User: The target is a response regulator receiver protein from Pirellulaceae, possibly just one domain of it, and the binder is a nanobody.

Target sequence: MKSTVLFLSGDLIFASRVRAACESADKTFSLAGRLPEELNEDVGWVIVDLSTRNGVVAELMPTVSRVCPEARVVAYGPHVQVARLKGAREAGVPTVLTRGQFDAGLSSMFAD

Starting nanobody: QVQLVETGGGLVQAGGSLRLSCATSGFRLGFSEAGWYRQAPGKERELVASIDFFGEFQYADSVKGRFTISRDNAKNTISLEMNSLKPDDTAVYYCNIGDLGRRGARNWGQGTQVTVSS

In silico complex, binder last:
Amino acid sequence: MKSTVLFLSGDLIFASRVRAACESADKTFSLAGRLPEELNEDVGWVIVDLSTRNGVVAELMPTVSRVCPEARVVAYGPHVQVARLKGAREAGVPTVLTRGQFDAGLSSMFAD
Amino acid sequence: QVQLVETGGGLVQAGGSLRLSCATSGFRLGFSEAGWYRQAPGKERELVASIDFFGEFQYADSVKGRFTISRDNAKNTISLEMNSLKPDDTAVYYCNIGDLGRRGARNWGQGTQVTVSS
Repeated sequence: MKSTVLFLSGDLIFASRVRAACESADKTFSLAGRLPEELNEDVGWVIVDLSTRNGVVAELMPTVSRVCPEARVVAYGPHVQVARLKGAREAGVPTVLTRGQFDAGLSSMFAD
Repeated sequence: QVQLVETGGGLVQAGGSLRLSCATSGFRLGFSEAGWYRQAPGKERELVASIDFFGEFQYADSVKGRFTISRDNAKNTISLEMNSLKPDDTAVYYCNIGDLGRRGARNWGQGTQVTVSS
């Protein structure tokens, strides 16, 4: 079964690029507003767009630990939104990128 | 399981140079964040230099301009070139490797001792 990339974002235009990267890496793409407390799929990645979904950050890592503890977790946000980037790091998100960094690595990010 | 072996330490005079090397296994180095850390006796381990998944470098202020981190994906090695060494650089140096989206390895190796005499 293909592993799922769960993309937590309200930016539907950028979501199409993330979907394309998932398809290129043979991953299932799933767009959502938050990480649900119950999962019926193998979530290998949780990606948070801090510009549209900063509000999920406080409970993100506790929820990941309960429902998909082996998932890679990445947050990204605009370079100028320093407080959001810092807040994600303080919440325990393992990798926090600027939007430019995320965009630059996207085409190869989900490769096994 | 990630395995890390640090080498290249030694005793050197102030102003001298050393090159540390970290051999890695169990990791796809080309998709990892890498860093060198150091710990002096009685102190906490501190970040010295790192290179993220995208090749962006970060250095502690105390080593900027003197130390250079690099990685060689073909050899699965990470290096720290240390120039203009000062007695304050004396410490055990450790490497650590993390995957994108995961925390780095929690298993610290022996490290390699760097001693800079005045």

How does the starting design sit?

Expert: Mostly through CDR3, numbering sequentially along each chain. Binder G101 pairs backbone to backbone with the target's strand residue V73 and hydrogen-bonds to T95. Binder L100 lies against target W45, T95 and M109, while binder D99 and R102 engage target R72. From CDR2, F54 rests on target L97 and Q101.

All structures and outcomes here are computed, not measured. Each step is compared with the incumbent, the best design so far.

User: What about L to T at position 100 with G to P at position 101, both in CDR3?

Expert: The pair is predicted to be deleterious, and no reliable pose emerges. Threonine offers less nonpolar surface to target W45 and M109, and proline lacks the backbone NH often needed for strand pairing. Either could be responsible.

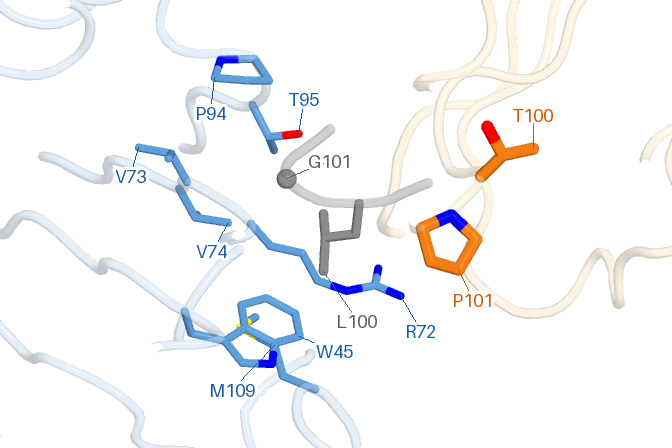
L to T at position 100 and G to P at position 101, overlaid on the earlier pose near target W45, V73 and T95, with old side chains gray, new ones orange and target residues blue. Only one of the repeated predictions is pictured each time, with dashes for its possible hydrogen bonds; the discussion ignores those that don't recur across predictions.

User: And D to A at position 99 with R to L at position 102?

Expert: These mutations are predicted to be deleterious. Alanine cannot keep the salt bridge to target R72, nor leucine the side-chain hydrogen bond to target E70's backbone. Those losses may explain why the docking becomes uncertain.

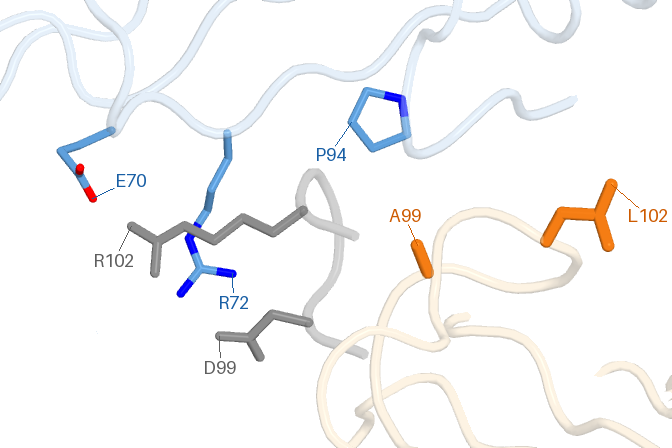
D to A at position 99 and R to L at position 102, overlaid near target E70 and R72.

User: L to I at position 100, plus G to A at position 101?

Expert: The prediction is deleterious, with no dependable placement. Both changes are small, but branching near the backbone or an added methyl might crowd the pairing with target V73.

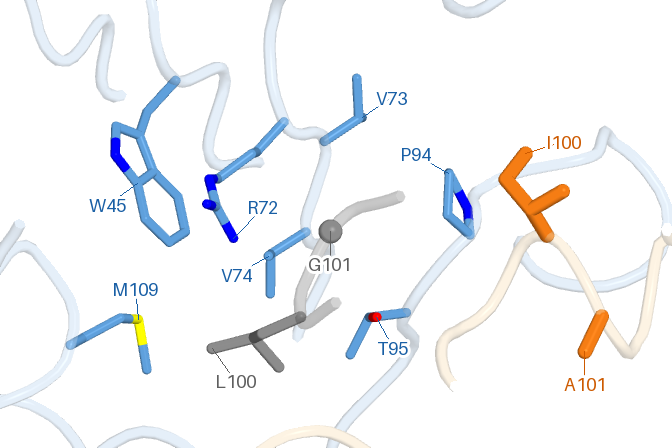
L to I at position 100 and G to A at position 101, overlaid near target W45 and V73.

User: Take F to T at position 54, G to F at position 101 and R to E at position 102.

Expert: Together they are predicted to be deleterious, leaving the pose unresolved. They remove the ring lying on target L97, add bulk beside target V73 and reverse a charge near target E70, so no single cause stands out.

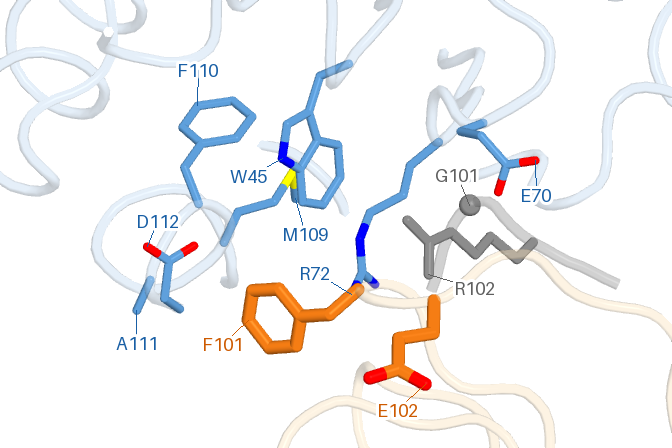
G to F at position 101 and R to E at position 102, overlaid near target W45, E70 and R72.

User: What of D to Q at position 52, in CDR2, with R to D at position 102?

Expert: This step is predicted to be deleterious and yields no trustworthy pose. Binder D52 has no stable contact to lose. An acid at 102 might seem to suit target R72, but it sacrifices arginine's reach to the backbone of target E70.

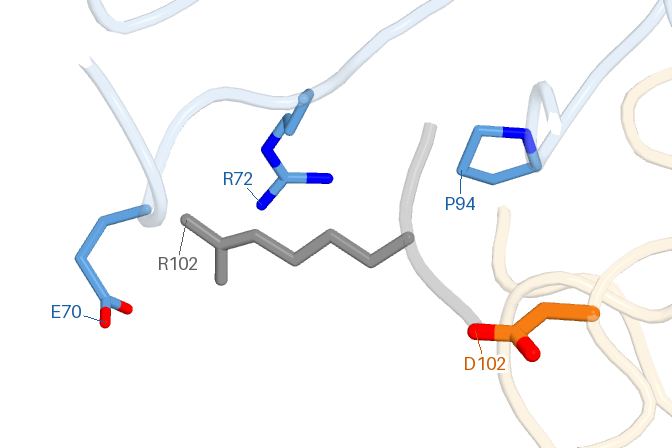
R to D at position 102, overlaid near target E70 and R72.

User: F to V at position 54 and L to Y at position 100?

Expert: They are predicted to be deleterious, and the binder's placement is unclear. Valine may cover target L97 poorly, while tyrosine may be too bulky for leucine's place against target W45 and M109.

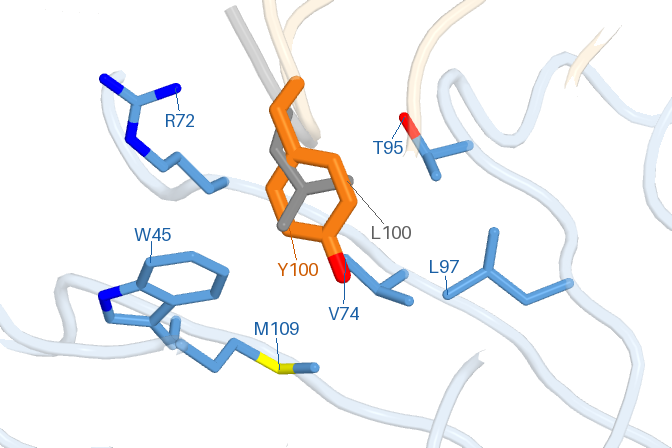
L to Y at position 100, near target W45, T95 and M109.

User: How about F to L at position 31, in CDR1, with D to A at position 52?

Expert: The combination is predicted to be beneficial and becomes the incumbent. Binder F31 only grazes target S108, whereas leucine settles against target M109. Binder F54 exchanges target Q101 for M109, and binder L100 gains target V74. Better nonpolar packing is a plausible reason, though removing the charge at 52 may help even without a steady contact.

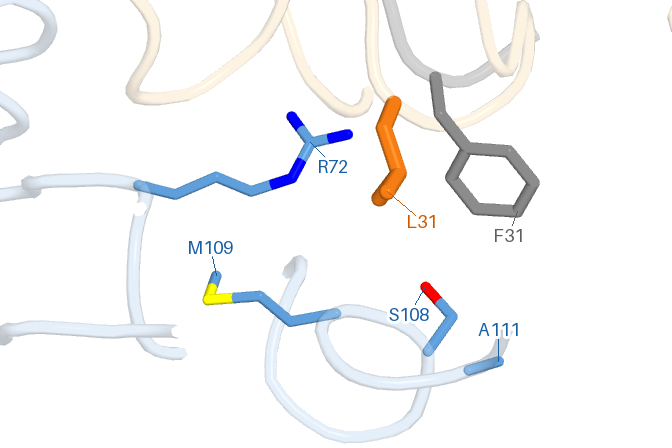
F to L at position 31, near target S108 and M109.

User: Next, L to V at position 31 and L to Q at position 100?

Expert: These are predicted to be strongly deleterious, with no convincing pose. Valine may fall short of target M109, and glutamine puts a polar amide against target W45 and V74.

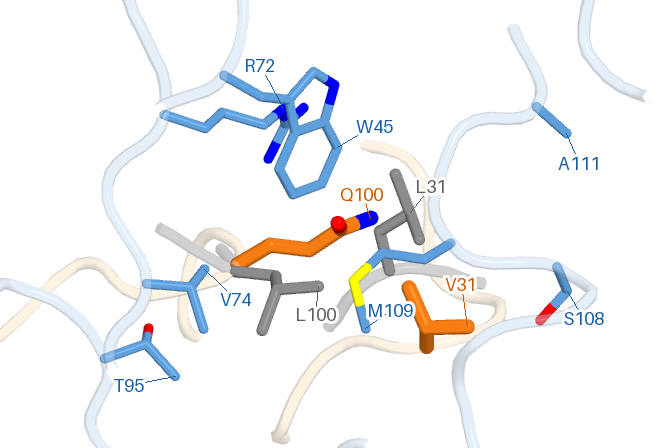
L to V at position 31 and L to Q at position 100, overlaid near target W45, V74 and M109.

User: In CDR2, F to S at position 53 and F to H at position 54?

Expert: The effect is predicted to be neutral, so the incumbent stays. The pose shifts. Position 53 trades packing on target T95 for a backbone hydrogen bond to target Q101, and position 54 leaves target G105 and M109 to brush R89 and Q101. Binder L31 also reaches target Q101, so gains may offset losses.

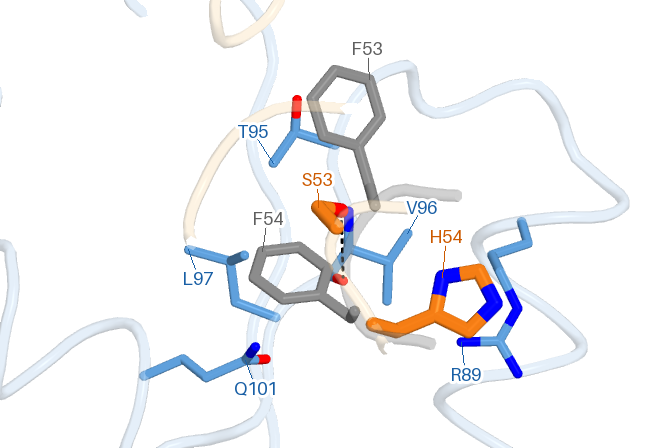
F to S at position 53 and F to H at position 54, with the old binder overlaid on the new pose near target R89, T95 and Q101.

User: G to R at position 30, in CDR1, with F to Y at position 54?

Expert: This pair is predicted to be beneficial and is carried forward. Where glycine has no steady contact, arginine lies along target W45 and R72, despite the latter's like charge, hydrogen-bonds to the backbone of target M109 and A111, and forms a salt bridge with target D112.

Tyrosine moves to the target's helical Q101 and A104, its hydroxyl allowing a hydrogen bond to Q101. Binder F53 takes over target G105 and M109 and adds L97. Either mutation could supply the gain.

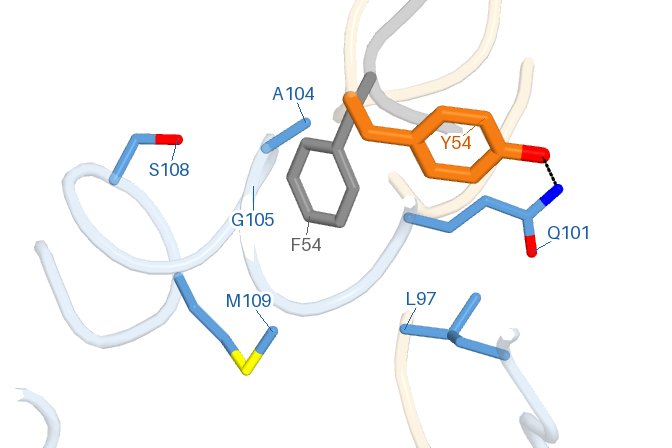
F to Y at position 54, near target Q101, A104 and M109.

User: In CDR3, L to I at position 100, R to P at position 103 and R to N at position 106?

Expert: The trio is predicted to be deleterious. Isoleucine keeps target T95 and the backbone bond to R72 but loses W45. Proline touches target P94 as arginine does, and position 106 has no steady contact either way. The lost packing or a stiffer loop could be the cost.

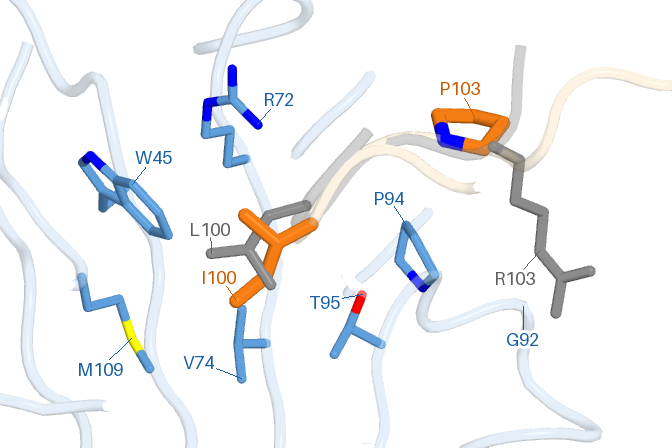
L to I at position 100 and R to P at position 103, near target W45, P94 and T95.

User: L to V at position 29, L to I at position 100 and A to G at position 105?

Expert: These are predicted to be beneficial, giving a new incumbent. Here isoleucine keeps target W45 and loses T95. Binder positions 29 and 105 have no steady contacts, but binder R103 leaves target P94 to lie on M61 and hydrogen-bond to S65, both helical. Perhaps the new glycine lets CDR3 bend that way. Isoleucine's fortunes evidently depend on its companions.

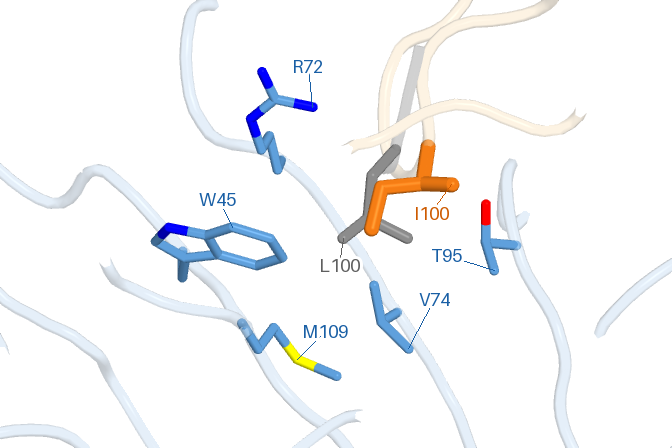
L to I at position 100, near target W45, R72 and T95.

User: What about R to L at position 30 with G to S at position 101?

Expert: The predicted effect is strongly deleterious, and the pose is undetermined. Leucine cannot replace binder R30's hydrogen bonds, now to the backbone of target S108 and A111. Serine may crowd the pairing with target V73.

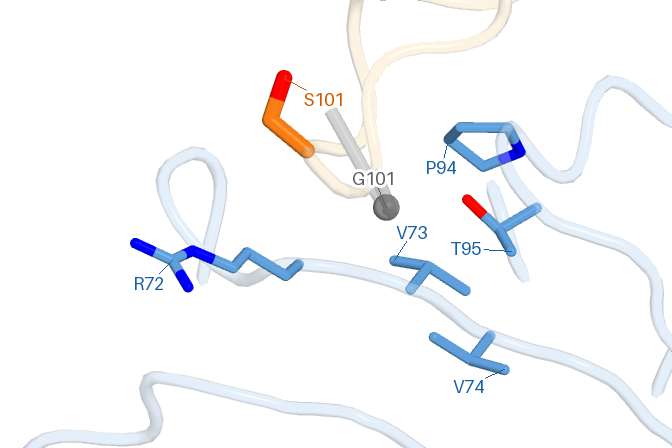
G to S at position 101, near target V73 and T95.

User: R to I at position 28, D to N at position 99 and I to V at position 100?

Expert: This set is predicted to be severely deleterious, without a credible pose. CDR1's R28 only skims target D112. Likelier causes are asparagine lacking the charge to pair with target R72, and valine offering target W45 less surface.

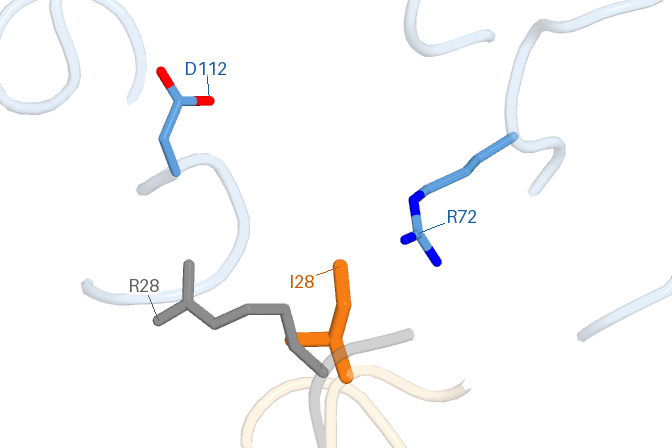
R to I at position 28, overlaid near target R72 and D112.

User: In CDR1, R to K at position 28 and L to F at position 31?

Expert: They are predicted to be deleterious. Lysine rests on target D112, and phenylalanine adds target A111 to the W45 and R72 that leucine now touches. Binder R30 swaps its bond to target S108's backbone for one to D112's. These contacts don't readily explain the decline.

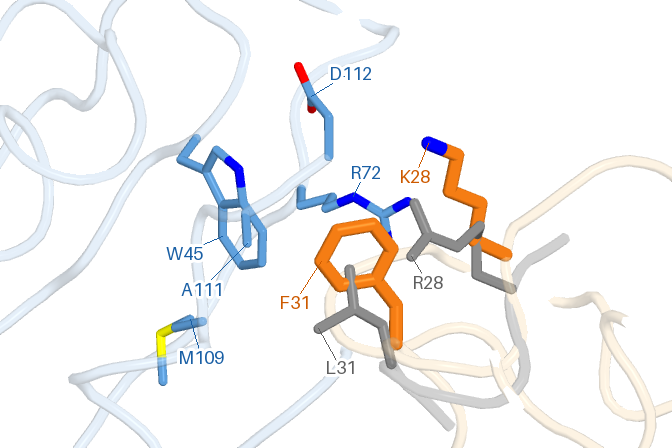
R to K at position 28 and L to F at position 31, near target W45, A111 and D112.

User: R to G at position 28, with R to K at position 102?

Expert: That step is predicted to be highly deleterious. Glycine gives up the light touch on target D112, and lysine still lies on target R72 but loses the bond to E70's backbone. The pose shifts, and binder Y54 loses its hydrogen bond to target Q101. Keeping the charge at 102 does not suffice in this pairing.

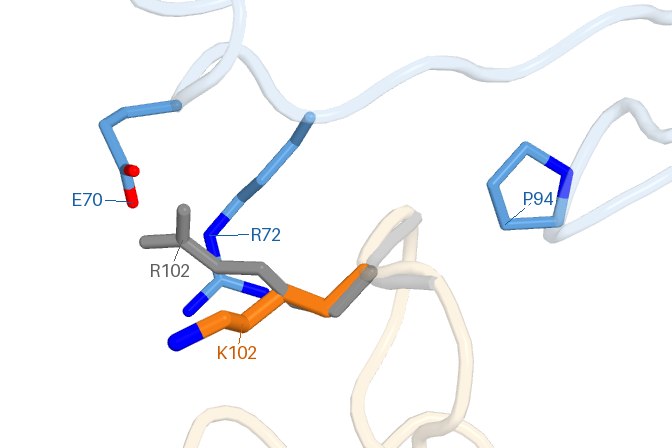
R to K at position 102, near target E70 and R72.

User: Y to Q at position 54 and I to D at position 100?

Expert: A strongly deleterious result is predicted, with no settled pose. Glutamine lacks the ring that covers target Q101 and A104, and aspartate would press a charge against target W45, which is probably costly.

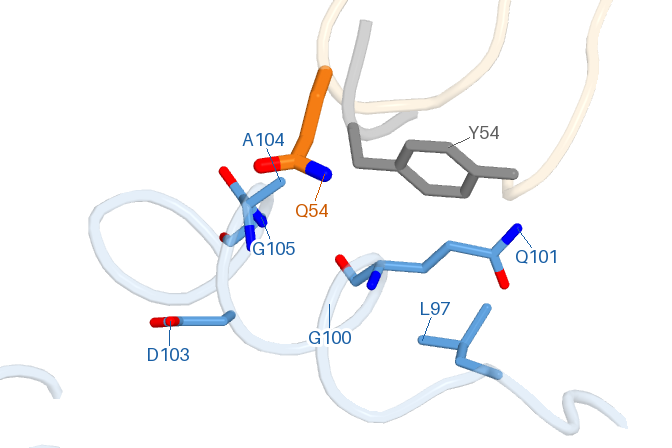
Y to Q at position 54, overlaid near target Q101 and A104.

User: E to N at position 33, in CDR1, with D to E at position 99?

Expert: The two are predicted to be beneficial and are kept. Position 33 has no steady contact before or after, and glutamate preserves the salt bridge to target R72. Binder I100 gains target M109 and binder F53 regains target G105, although hydrogen bonds from binder I100 to target R72 and binder R102 to target E70 disappear. The longer acid may let the loop pack better, but its share is not isolated.

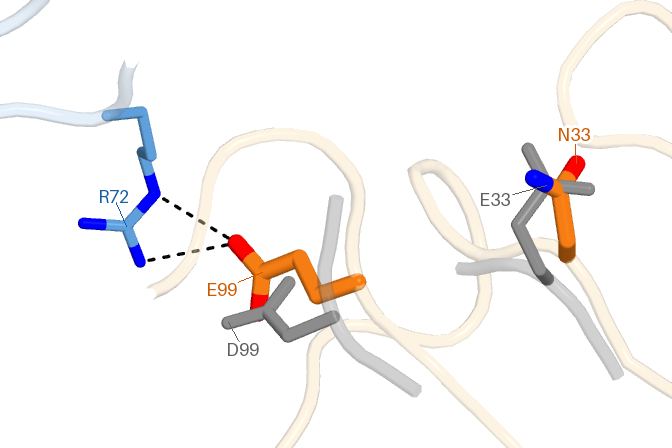
E to N at position 33 and D to E at position 99, with target R72.

User: Which design comes out best?

Expert: This incumbent, which is predicted to be far better than the start, with a moderately confident interface.

Final nanobody: QVQLVETGGGLVQAGGSLRLSCATSGFRVRLSNAGWYRQAPGKERELVASIAFYGEFQYADSVKGRFTISRDNAKNTISLEMNSLKPDDTAVYYCNIGEIGRRGGRNWGQGTQVTVSS

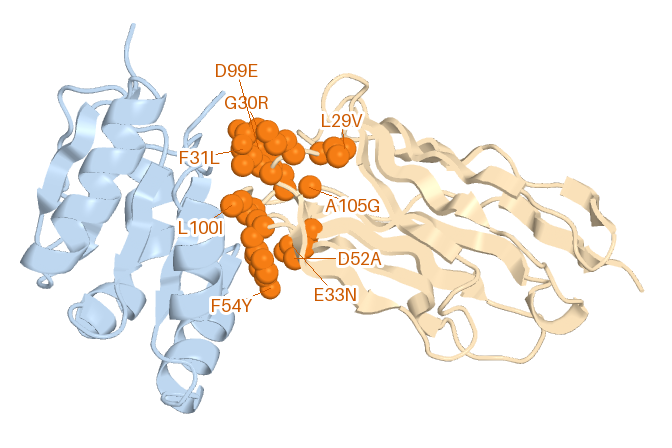
The final complex, with the target pale blue, the binder pale orange and side chains that differ from the start as orange spheres.

User: What does this target want from a binder?

Expert: The predictions favor a CDR3 with an acid at 99 for target R72, leucine or isoleucine at 100 for target W45, T95 and M109, and glycine at 101 to pair with target V73. Arginine at 103 reaches target M61 and S65. Arginine stays at 102, though its final contacts don't explain why replacements fare poorly.

In CDR1, they favor arginine at 30 for the backbone of target S108 and A111, and leucine at 31 for target M109. In CDR2, phenylalanine at 53 covers target L97, G105 and M109, and tyrosine at 54 meets target Q101 and A104, although one variant without either residue comes out neutral.

They disfavor losing the charge at 99, polar or aromatic residues at 100, any side chain at 101, and replacing R102. Since every step combines mutations, these preferences remain inferences.